# A nanobody against a stress-response A/B barrel protein

A histidine stands on a helix at the heart of this site, between a glutamate on the same helix and a neighbouring strand. The target is a stress-response A/B barrel domain-containing protein from Pseudomonadota, and the binder is a nanobody. All structures and binding effects here are computed, not measured.

Target sequence: MVQHKLFVRFKPDVTELQIDHVCQSLAELAHSLSSIPAFRYGTNISPENLNKGLNHYFLLTFKDETERNRYLIHPGHKALQEVFDPMIDDIMVFDVMV

Starting nanobody: QVQLQESGGGLVQPGGSLRLSCAASGFTSSRPSVGWFRQAPGKEREFVAASYPRLGLINYADSVKGRFTISTDNAKNTVYLQMNSLNSGDTAVYYCAAPVLERLPSGEYVLVLYWGQGTQVTVSS

Modelled complex:
């Protein structure tokens, strides 16, 4: 399995409603393109202050790299990037095989 | 409580057609996203088609493109899978599934999958 991990700092003027809309759309798109859909979203709860300002996380799970790659190039993903990218100040992406 | 129920399965000859229904209840949205999956004996469950009304997207597996059509009746909260030009490779139990984002008490969101119980489709000569 491939875990596709996003760690995000949103711009200060981004509302929780805006974030919720994007999360719903991301979850649905990831589900449509994964044979084993798993999606989780939340905020940092570590007290260590070592998250480098990346306070939100998204976790997507795919069966394999082929499904993850298909997700990344899908027209729906490109459409979401047009909404998502202007909302963020910084992002770290970290994929792992599990 | 979210519930899904498939119907419309049965026995059909090669080249024939069937329409499956997925009746959905317990959703807070009037337009839930619904996917269709299938599982043949001894094989893994595979994606067939899904409708994502919020995104304006409908996706099909390559093996069914041009033969299967997904549609919705929003008044009845029902999603249909029209299956045409059926062949023996389409024999399987067909499931509908709905991804629902649920908010945990912690404030986190997790995707919960709700599945129907399945309907058998058999294509035999």
């Amino acid at each position: 399995m491939v875990q596709h991990k996003l760690f995000v700092r949103f711009k200060p003027d981004v509302t929780e409603l805006q974030i919720d809309h994007v999360c719903q759309s991301l979850a649905e798109l990831a589900h449509s393109l994964s044979s084993i859909p798993a999606f989780r979203y939340g905020t940092n709860i570590s007290p260590e202050n070592l998250n480098k300002g990346l306070n939100h996380y998204f976790l997507l799970t795919f069966k394999d790299e082929t499904e993850r790659n298909r997700y990344l190039i899908h027209p729906g993903h490109k459409a979401l990037q047009e909404v998502f990218d202007p909302m963020i100040d910084d992002i770290m992406v970290f994929d792992v095989m599990v | 409580q979210v519930q899904l129920q498939e119907s419309g399965g049965g026995l059909v000859q090669p080249g024939g057609s069937l329409r499956l229904s997925c009746a959905a209840s317990g959703f807070t949205s009037s337009r839930p996203s619904v996917g269709w999956f299938r599982q043949a004996p001894g094989k893994e469950r595979e994606f067939v088609a899904a409708s994502y009304p919020r995104l304006g997207l409908i996706n099909y597996a390559d093996s069914v493109k041009g033969r299967f059509t997904i549609s919705t009746d929003n008044a009845k909260n029902t999603v249909y899978l029209q299956m045409n030009s059926l062949n023996s490779g389409d024999t399987a139990v067909y499931y509908c599934a709905a991804p629902v984002l649920e908010r945990l008490p912690s404030g986190e969101y997790v995707l919960v999958l709700y599945w129907g119980q399945g309907t058998q489709v058999t294509v035999s000569s």

Numbering runs sequentially along each chain, without an antibody scheme. Each round mutates the best nanobody so far, called the template, and is compared with it.

## CDR2 and the helix

What does Tyr52Ile/Arg54Glu/Leu55Phe/Pro99Leu do to the starting design? It is far less likely to bind, by the model, and has no reliable pose. In the template, CDR2's Tyr52 hydrogen-bonds to the target's His31 and Ser32, Arg54 lies against Glu28, and Leu55 against Ser25 and Leu29, while CDR3's Pro99 rests on His31. Isoleucine cannot make those side-chain bonds, and Glu54 may repel the target's Glu28.

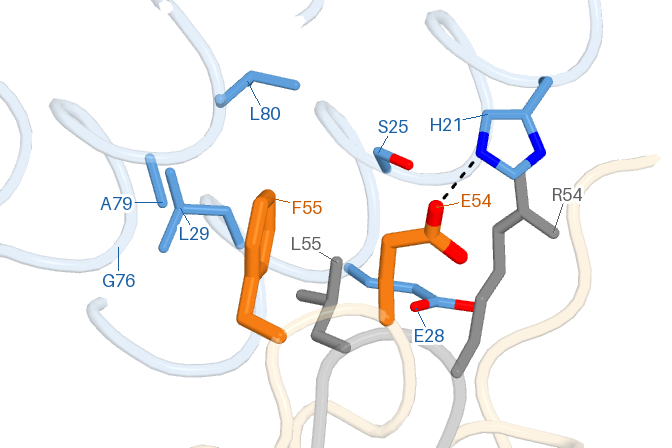
Arg54Glu and Leu55Phe near the target's Ser25, Glu28 and Leu29, with old side chains gray, new ones orange and target residues blue. Here and below, any dashes link polar atoms that lie close in one sampled model; some don't hold up in repeat predictions, and the text doesn't count them.

How does Tyr52Asn/Arg54Ser compare? The model rates it more likely to bind, and it becomes the template. Asn52 gives up tyrosine's bonds to the target's His31 and Ser32 for one to the Ser25 backbone. Where arginine only packed, Ser54 hydrogen-bonds to the target's Glu28 through both backbone and side chain. Smaller residues may let CDR2 settle closer to the helix.

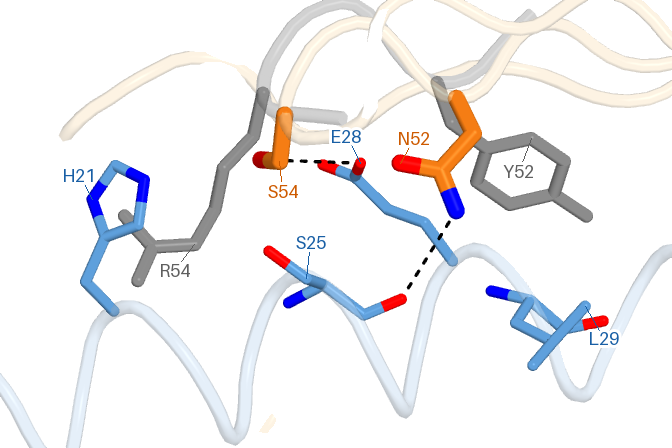
Arg54Ser and Tyr52Asn by the target's His21, Ser25, Glu28 and Leu29, with the old binder laid onto the new pose.

## The strand edge and the helix face

What comes of Gly56Arg/Leu111Arg? This pair is more likely to bind, by the model, and is carried forward. Position 56 in CDR2 has no lasting target contact before or after. In CDR3, Arg111 keeps leucine's packing on the target's Ala27 and Phe39 and its backbone pairing with Phe39, and adds a hydrogen bond to the Pro37 backbone. Arginine's long stem and polar tip plausibly suit this spot, though the mutation is not tested alone.

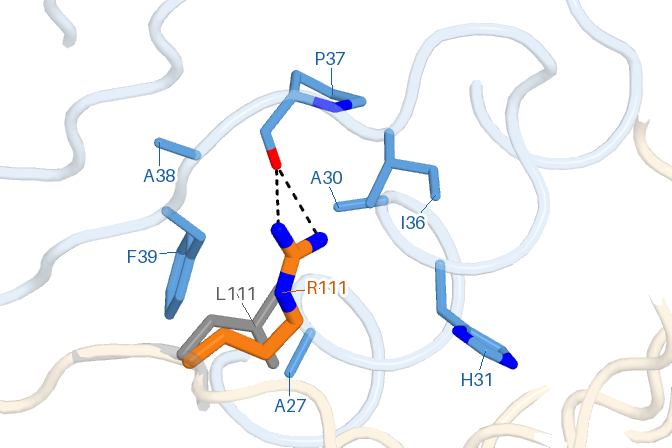
Leu111Arg among the target's Ala27, Pro37 and Phe39.

How does the nanobody fare with Ser33Arg/Leu55Tyr? Binding becomes far less likely in the model, which cannot place it with confidence. CDR1's Ser33 sits against the target's Glu28, and Leu55 against Ser25 and Leu80. Arginine offers a complementary charge, but both replacements are bulkier and may not fit.

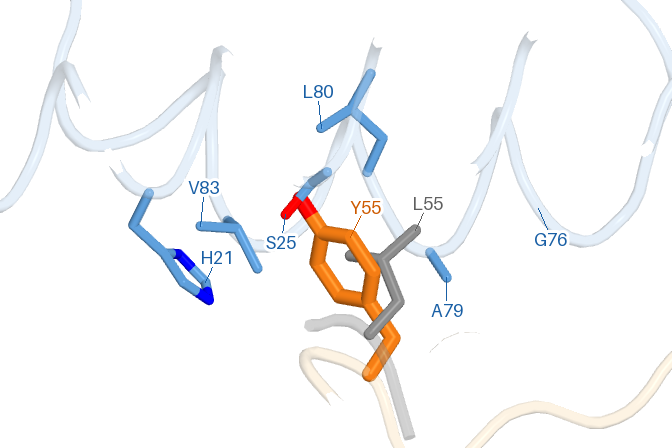
Leu55Tyr near the target's Ser25, Ala79 and Leu80, with the variant laid onto the template's pose.

What about Leu57Glu/Leu101Asp? The variant is far less likely to bind, by the model, and its placement is uncertain. CDR2's Leu57 only grazes the target's Gly76 and Ala79, whereas CDR3's Leu101 nestles among Cys23, Gln24, Ala27 and Phe39. Burying a charge in that largely nonpolar patch is probably costly.

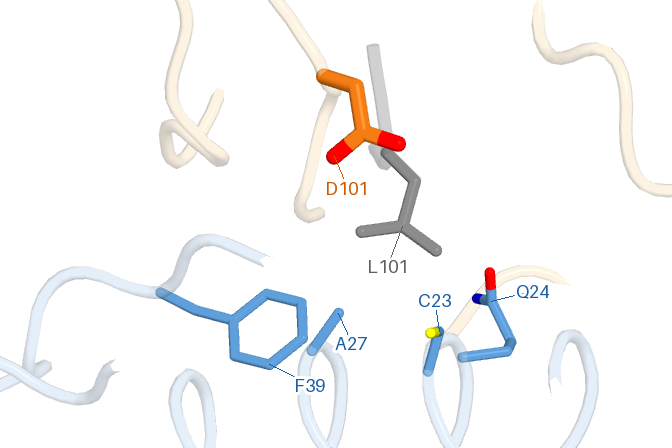
Leu101Asp by the target's Cys23, Gln24, Ala27 and Phe39, with the variant laid onto the template's pose.

Where does Ser54Ala/Arg111Glu lead? The model finds it far less likely to bind and settles on no pose. Alanine lacks the hydroxyl that Ser54 offers the target's Glu28. Glutamate cannot donate Arg111's hydrogen bond to the target's Pro37 backbone, and brings a negative charge near that carbonyl.

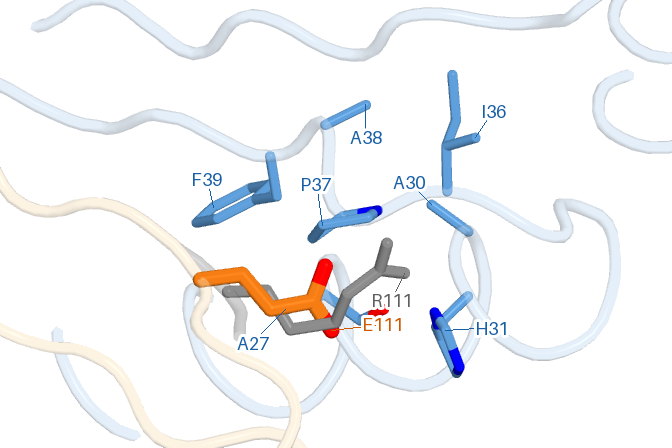
Arg111Glu beside the target's Ala27, Pro37 and Phe39.

What happens with Ser54Tyr/Leu101Ile/Arg111Phe/Leu113Asn? It is far less likely to bind, by the model, with no dependable arrangement. Rings replace Ser54 and Arg111, which bond to the target's Glu28 and Pro37. Isoleucine reshapes the contact with the target's Phe39 patch, and asparagine replaces a CDR3 leucine lying on His31 and Ile36. Any of these could contribute.

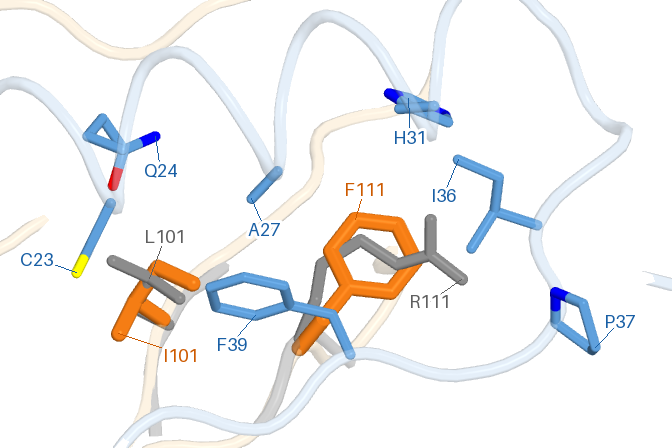
Arg111Phe and Leu101Ile near the target's Cys23, Ala27, Pro37 and Phe39.

How does the model judge Asn52Gly/Leu101Glu? It considers binding far less likely and gives no trustworthy pose. Glycine removes the side chain that lies on the target's Glu28. Glutamate, like aspartate earlier, presumably suits the patch around the target's Ala27 and Phe39 poorly.

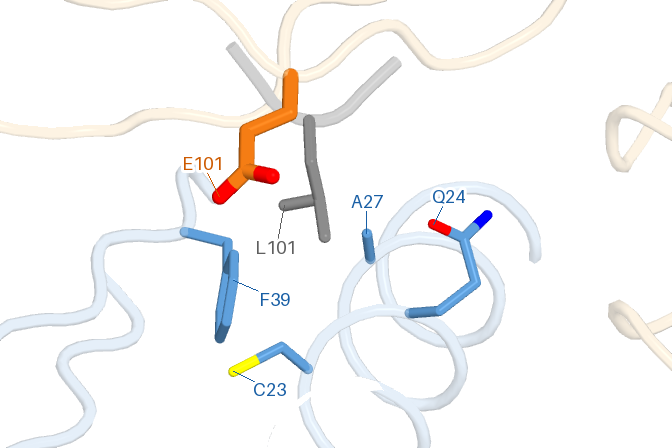
Leu101Glu by the target's Cys23, Gln24, Ala27 and Phe39, with the variant laid onto the template's pose.

And Ser54Gln/Leu113Phe? This version is far less likely to bind, by the model. Phe113 covers the target's His31 and Ile36 as leucine does. Gln54, however, loses serine's hydrogen bonds to the target's His21 and Glu28 and merely brushes the helix, while Asn52 slips off Glu28. That points to position 54 as the likelier cause.

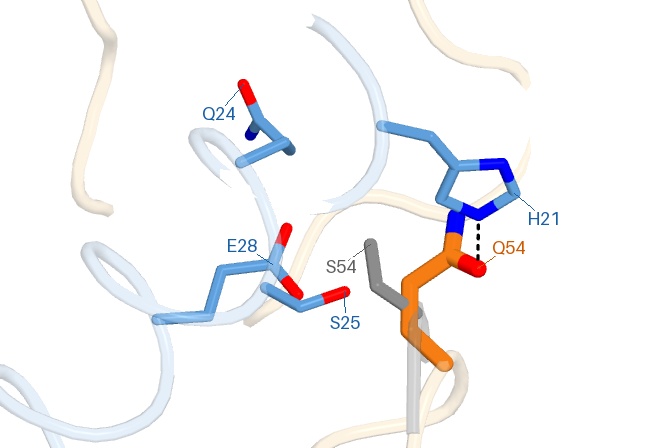
Ser54Gln facing the target's His21, Gln24, Ser25 and Glu28.

## Around the target's Arg40 and His31

What is the effect of Gly35Ser/Asn59Asp/Glu108Trp/Tyr109Trp? By the model, the nanobody is far less likely to bind, and its position is unresolved. In the template, CDR1's Gly35 bonds through its backbone to the target's His31, and CDR2's Asn59 skims Ser32. In CDR3, Tyr109 pairs backbones with the target's Tyr41, and Glu108 forms a salt bridge with Arg40 and a hydrogen bond with Tyr57. Tryptophan cannot supply that salt bridge, which may be part of the cost.

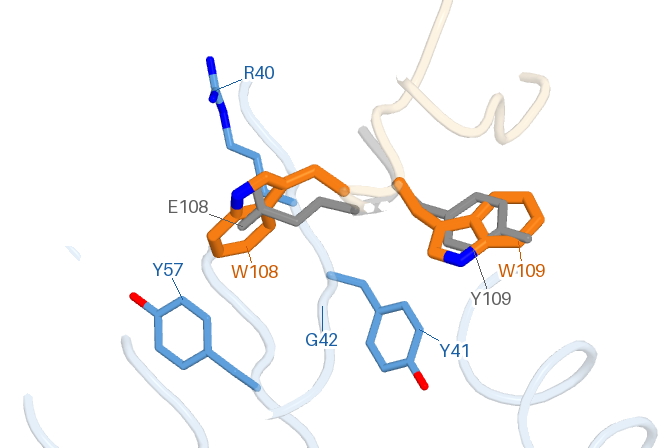
Glu108Trp and Tyr109Trp along the target's Arg40, Tyr41 and Tyr57.

What does Pro53Arg/Ala97Thr/Glu108Tyr/Arg111Gln bring? The result is far less likely to bind, by the model, and no convincing complex emerges. CDR2's Pro53 hardly meets the target's Glu28, while CDR3's Ala97 bonds through its backbone to His31. Tyr108 again removes the charge facing the target's Arg40, and the shorter Gln111 may not reach Pro37.

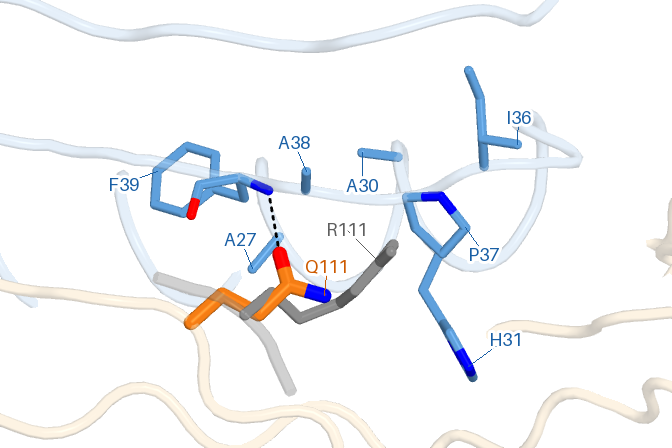
Arg111Gln near the target's Ala27, Pro37 and Phe39.

How about Ser54Leu/Val110Trp? Predicted binding is far less likely, with no firm pose. Leucine has no hydroxyl for the target's Glu28, and tryptophan may crowd the spot where CDR3's Val110 lies on the target's Arg40.

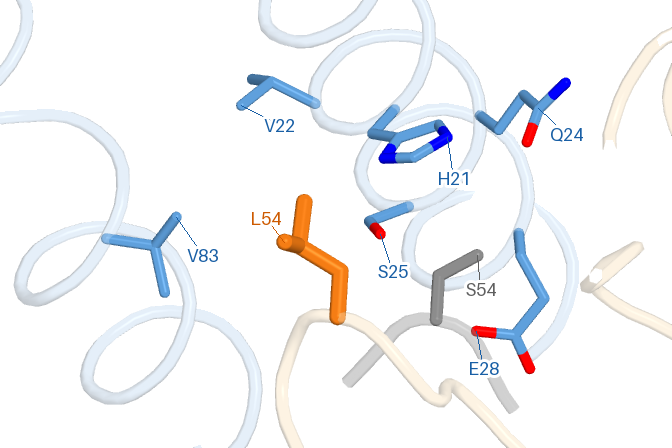
Ser54Leu by the target's His21, Gln24, Ser25 and Glu28.

What follows from Gly35Thr/Ala50Val? The design is far less likely to bind, by the model. Thr35 packs against and hydrogen-bonds to the target's His31, where glycine offers only its backbone, and CDR2's Val50 touches Ser32 as alanine does. Yet the nanobody's Phe37, Asn52 and Ser54 all lose packing on the helix, so the added bulk may prop the surfaces apart.

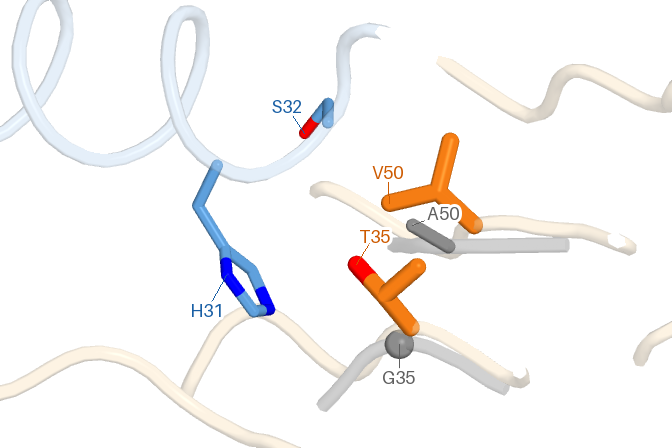
Gly35Thr and Ala50Val against the target's His31 and Ser32.

## Across CDR2 and CDR3

What does the model make of Asn52Leu/Leu57Met/Tyr109Thr/Leu113Asp? It rates this design far more likely to bind, making it the new template. Leu52 extends asparagine's contact with the target's Glu28 to Leu29, and Met57 settles on Pro75 and Gly76, a stretch that leucine only grazed. Thr109 keeps the backbone pairing and packing with the target's Tyr41, so a ring seems unnecessary there. Asp113 stays on the target's His31 but leaves Ile36.

The nanobody's Phe47 also gains a backbone hydrogen bond to the target's Ser34, while Gly35 and Ala97 lose theirs to His31. Broader nonpolar packing by CDR2 is a plausible explanation, but no mutation can be credited alone.

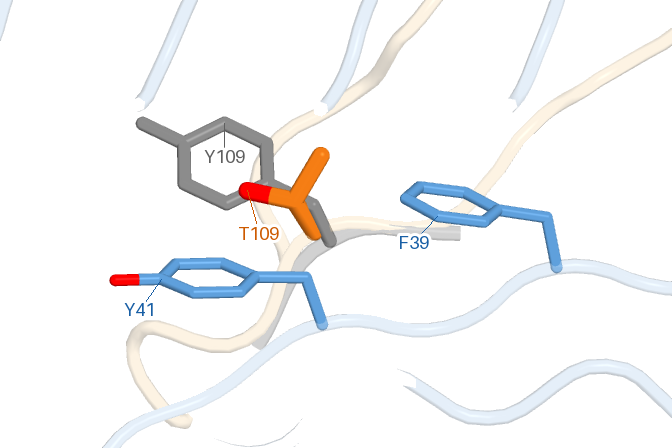
Tyr109Thr beside the target's Phe39 and Tyr41.

How does Pro99Gln/Leu104Tyr turn out? It is less likely to bind, by the model. Gln99 spreads from the target's His31 onto Ala27 and Glu28, while Tyr104, also in CDR3, loses leucine's faint contact with Arg40. Leu55 leaves the target's Ala79, and Asp113 leaves His31. These mixed changes do not clearly explain the drop, though proline's rigidity may matter.

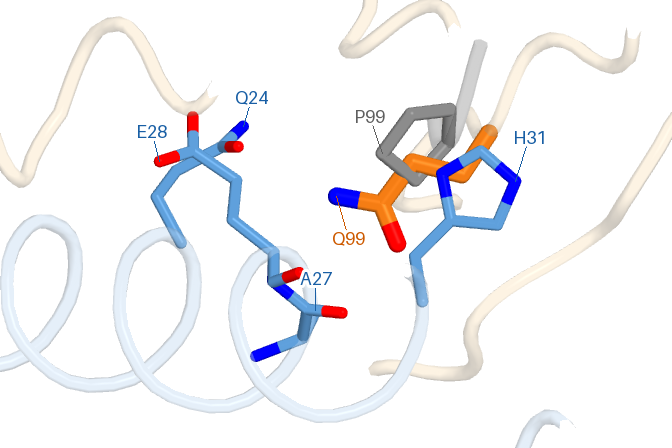
Pro99Gln near the target's Gln24, Ala27, Glu28 and His31.

What happens under Ser54Arg/Val110Phe? The model makes binding far less likely. Arg54 gains a salt bridge with the target's Glu28 and a hydrogen bond to Gln24, but loses serine's backbone bonds to His21 and Glu28. Phe110 makes only glancing contact with the target's Arg40, where valine packs. The salt bridge apparently does not offset these losses.

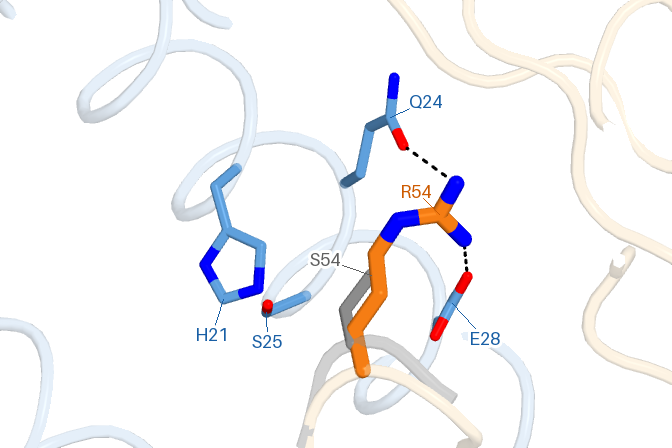
Ser54Arg among the target's His21, Gln24, Ser25 and Glu28.

## What this target wants

The best design carries Tyr52Leu/Arg54Ser/Gly56Arg/Leu57Met/Tyr109Thr/Leu111Arg/Leu113Asp. By the model, it is far more likely to bind than the start, and its interface is confidently predicted.

Final nanobody: QVQLQESGGGLVQPGGSLRLSCAASGFTSSRPSVGWFRQAPGKEREFVAASLPSLRMINYADSVKGRFTISTDNAKNTVYLQMNSLNSGDTAVYYCAAPVLERLPSGETVRVDYWGQGTQVTVSS

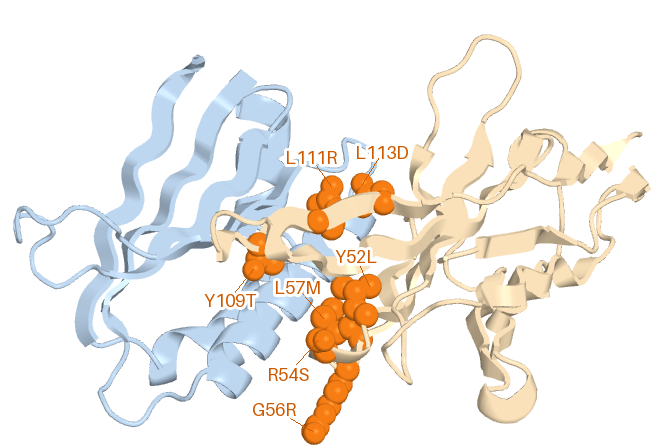
The final complex, with the target pale blue, the binder pale orange and side chains that differ from the start as orange spheres.

In CDR2, the predictions favor a small hydroxyl at position 54, where serine bonds to the target's Glu28, flanked by nonpolar, non-aromatic Leu52, Leu55 and Met57. In CDR3, they favor Pro99 on the target's His31, Leu101 in the patch around Ala27 and Phe39, and acidic Glu108 opposite Arg40. Residue 109 pairs backbones with the target's Tyr41, a compact Val110 lies on Arg40, and Arg111 reaches the Pro37 backbone.

The predictions disfavor replacing Ser54 or Arg111, acids at 101, and rings at 55, 108 or 110. They also go against added bulk at 33, 35 and 50, even where it brings a new contact. Because every round combines mutations, each preference is an inference about groups of changes.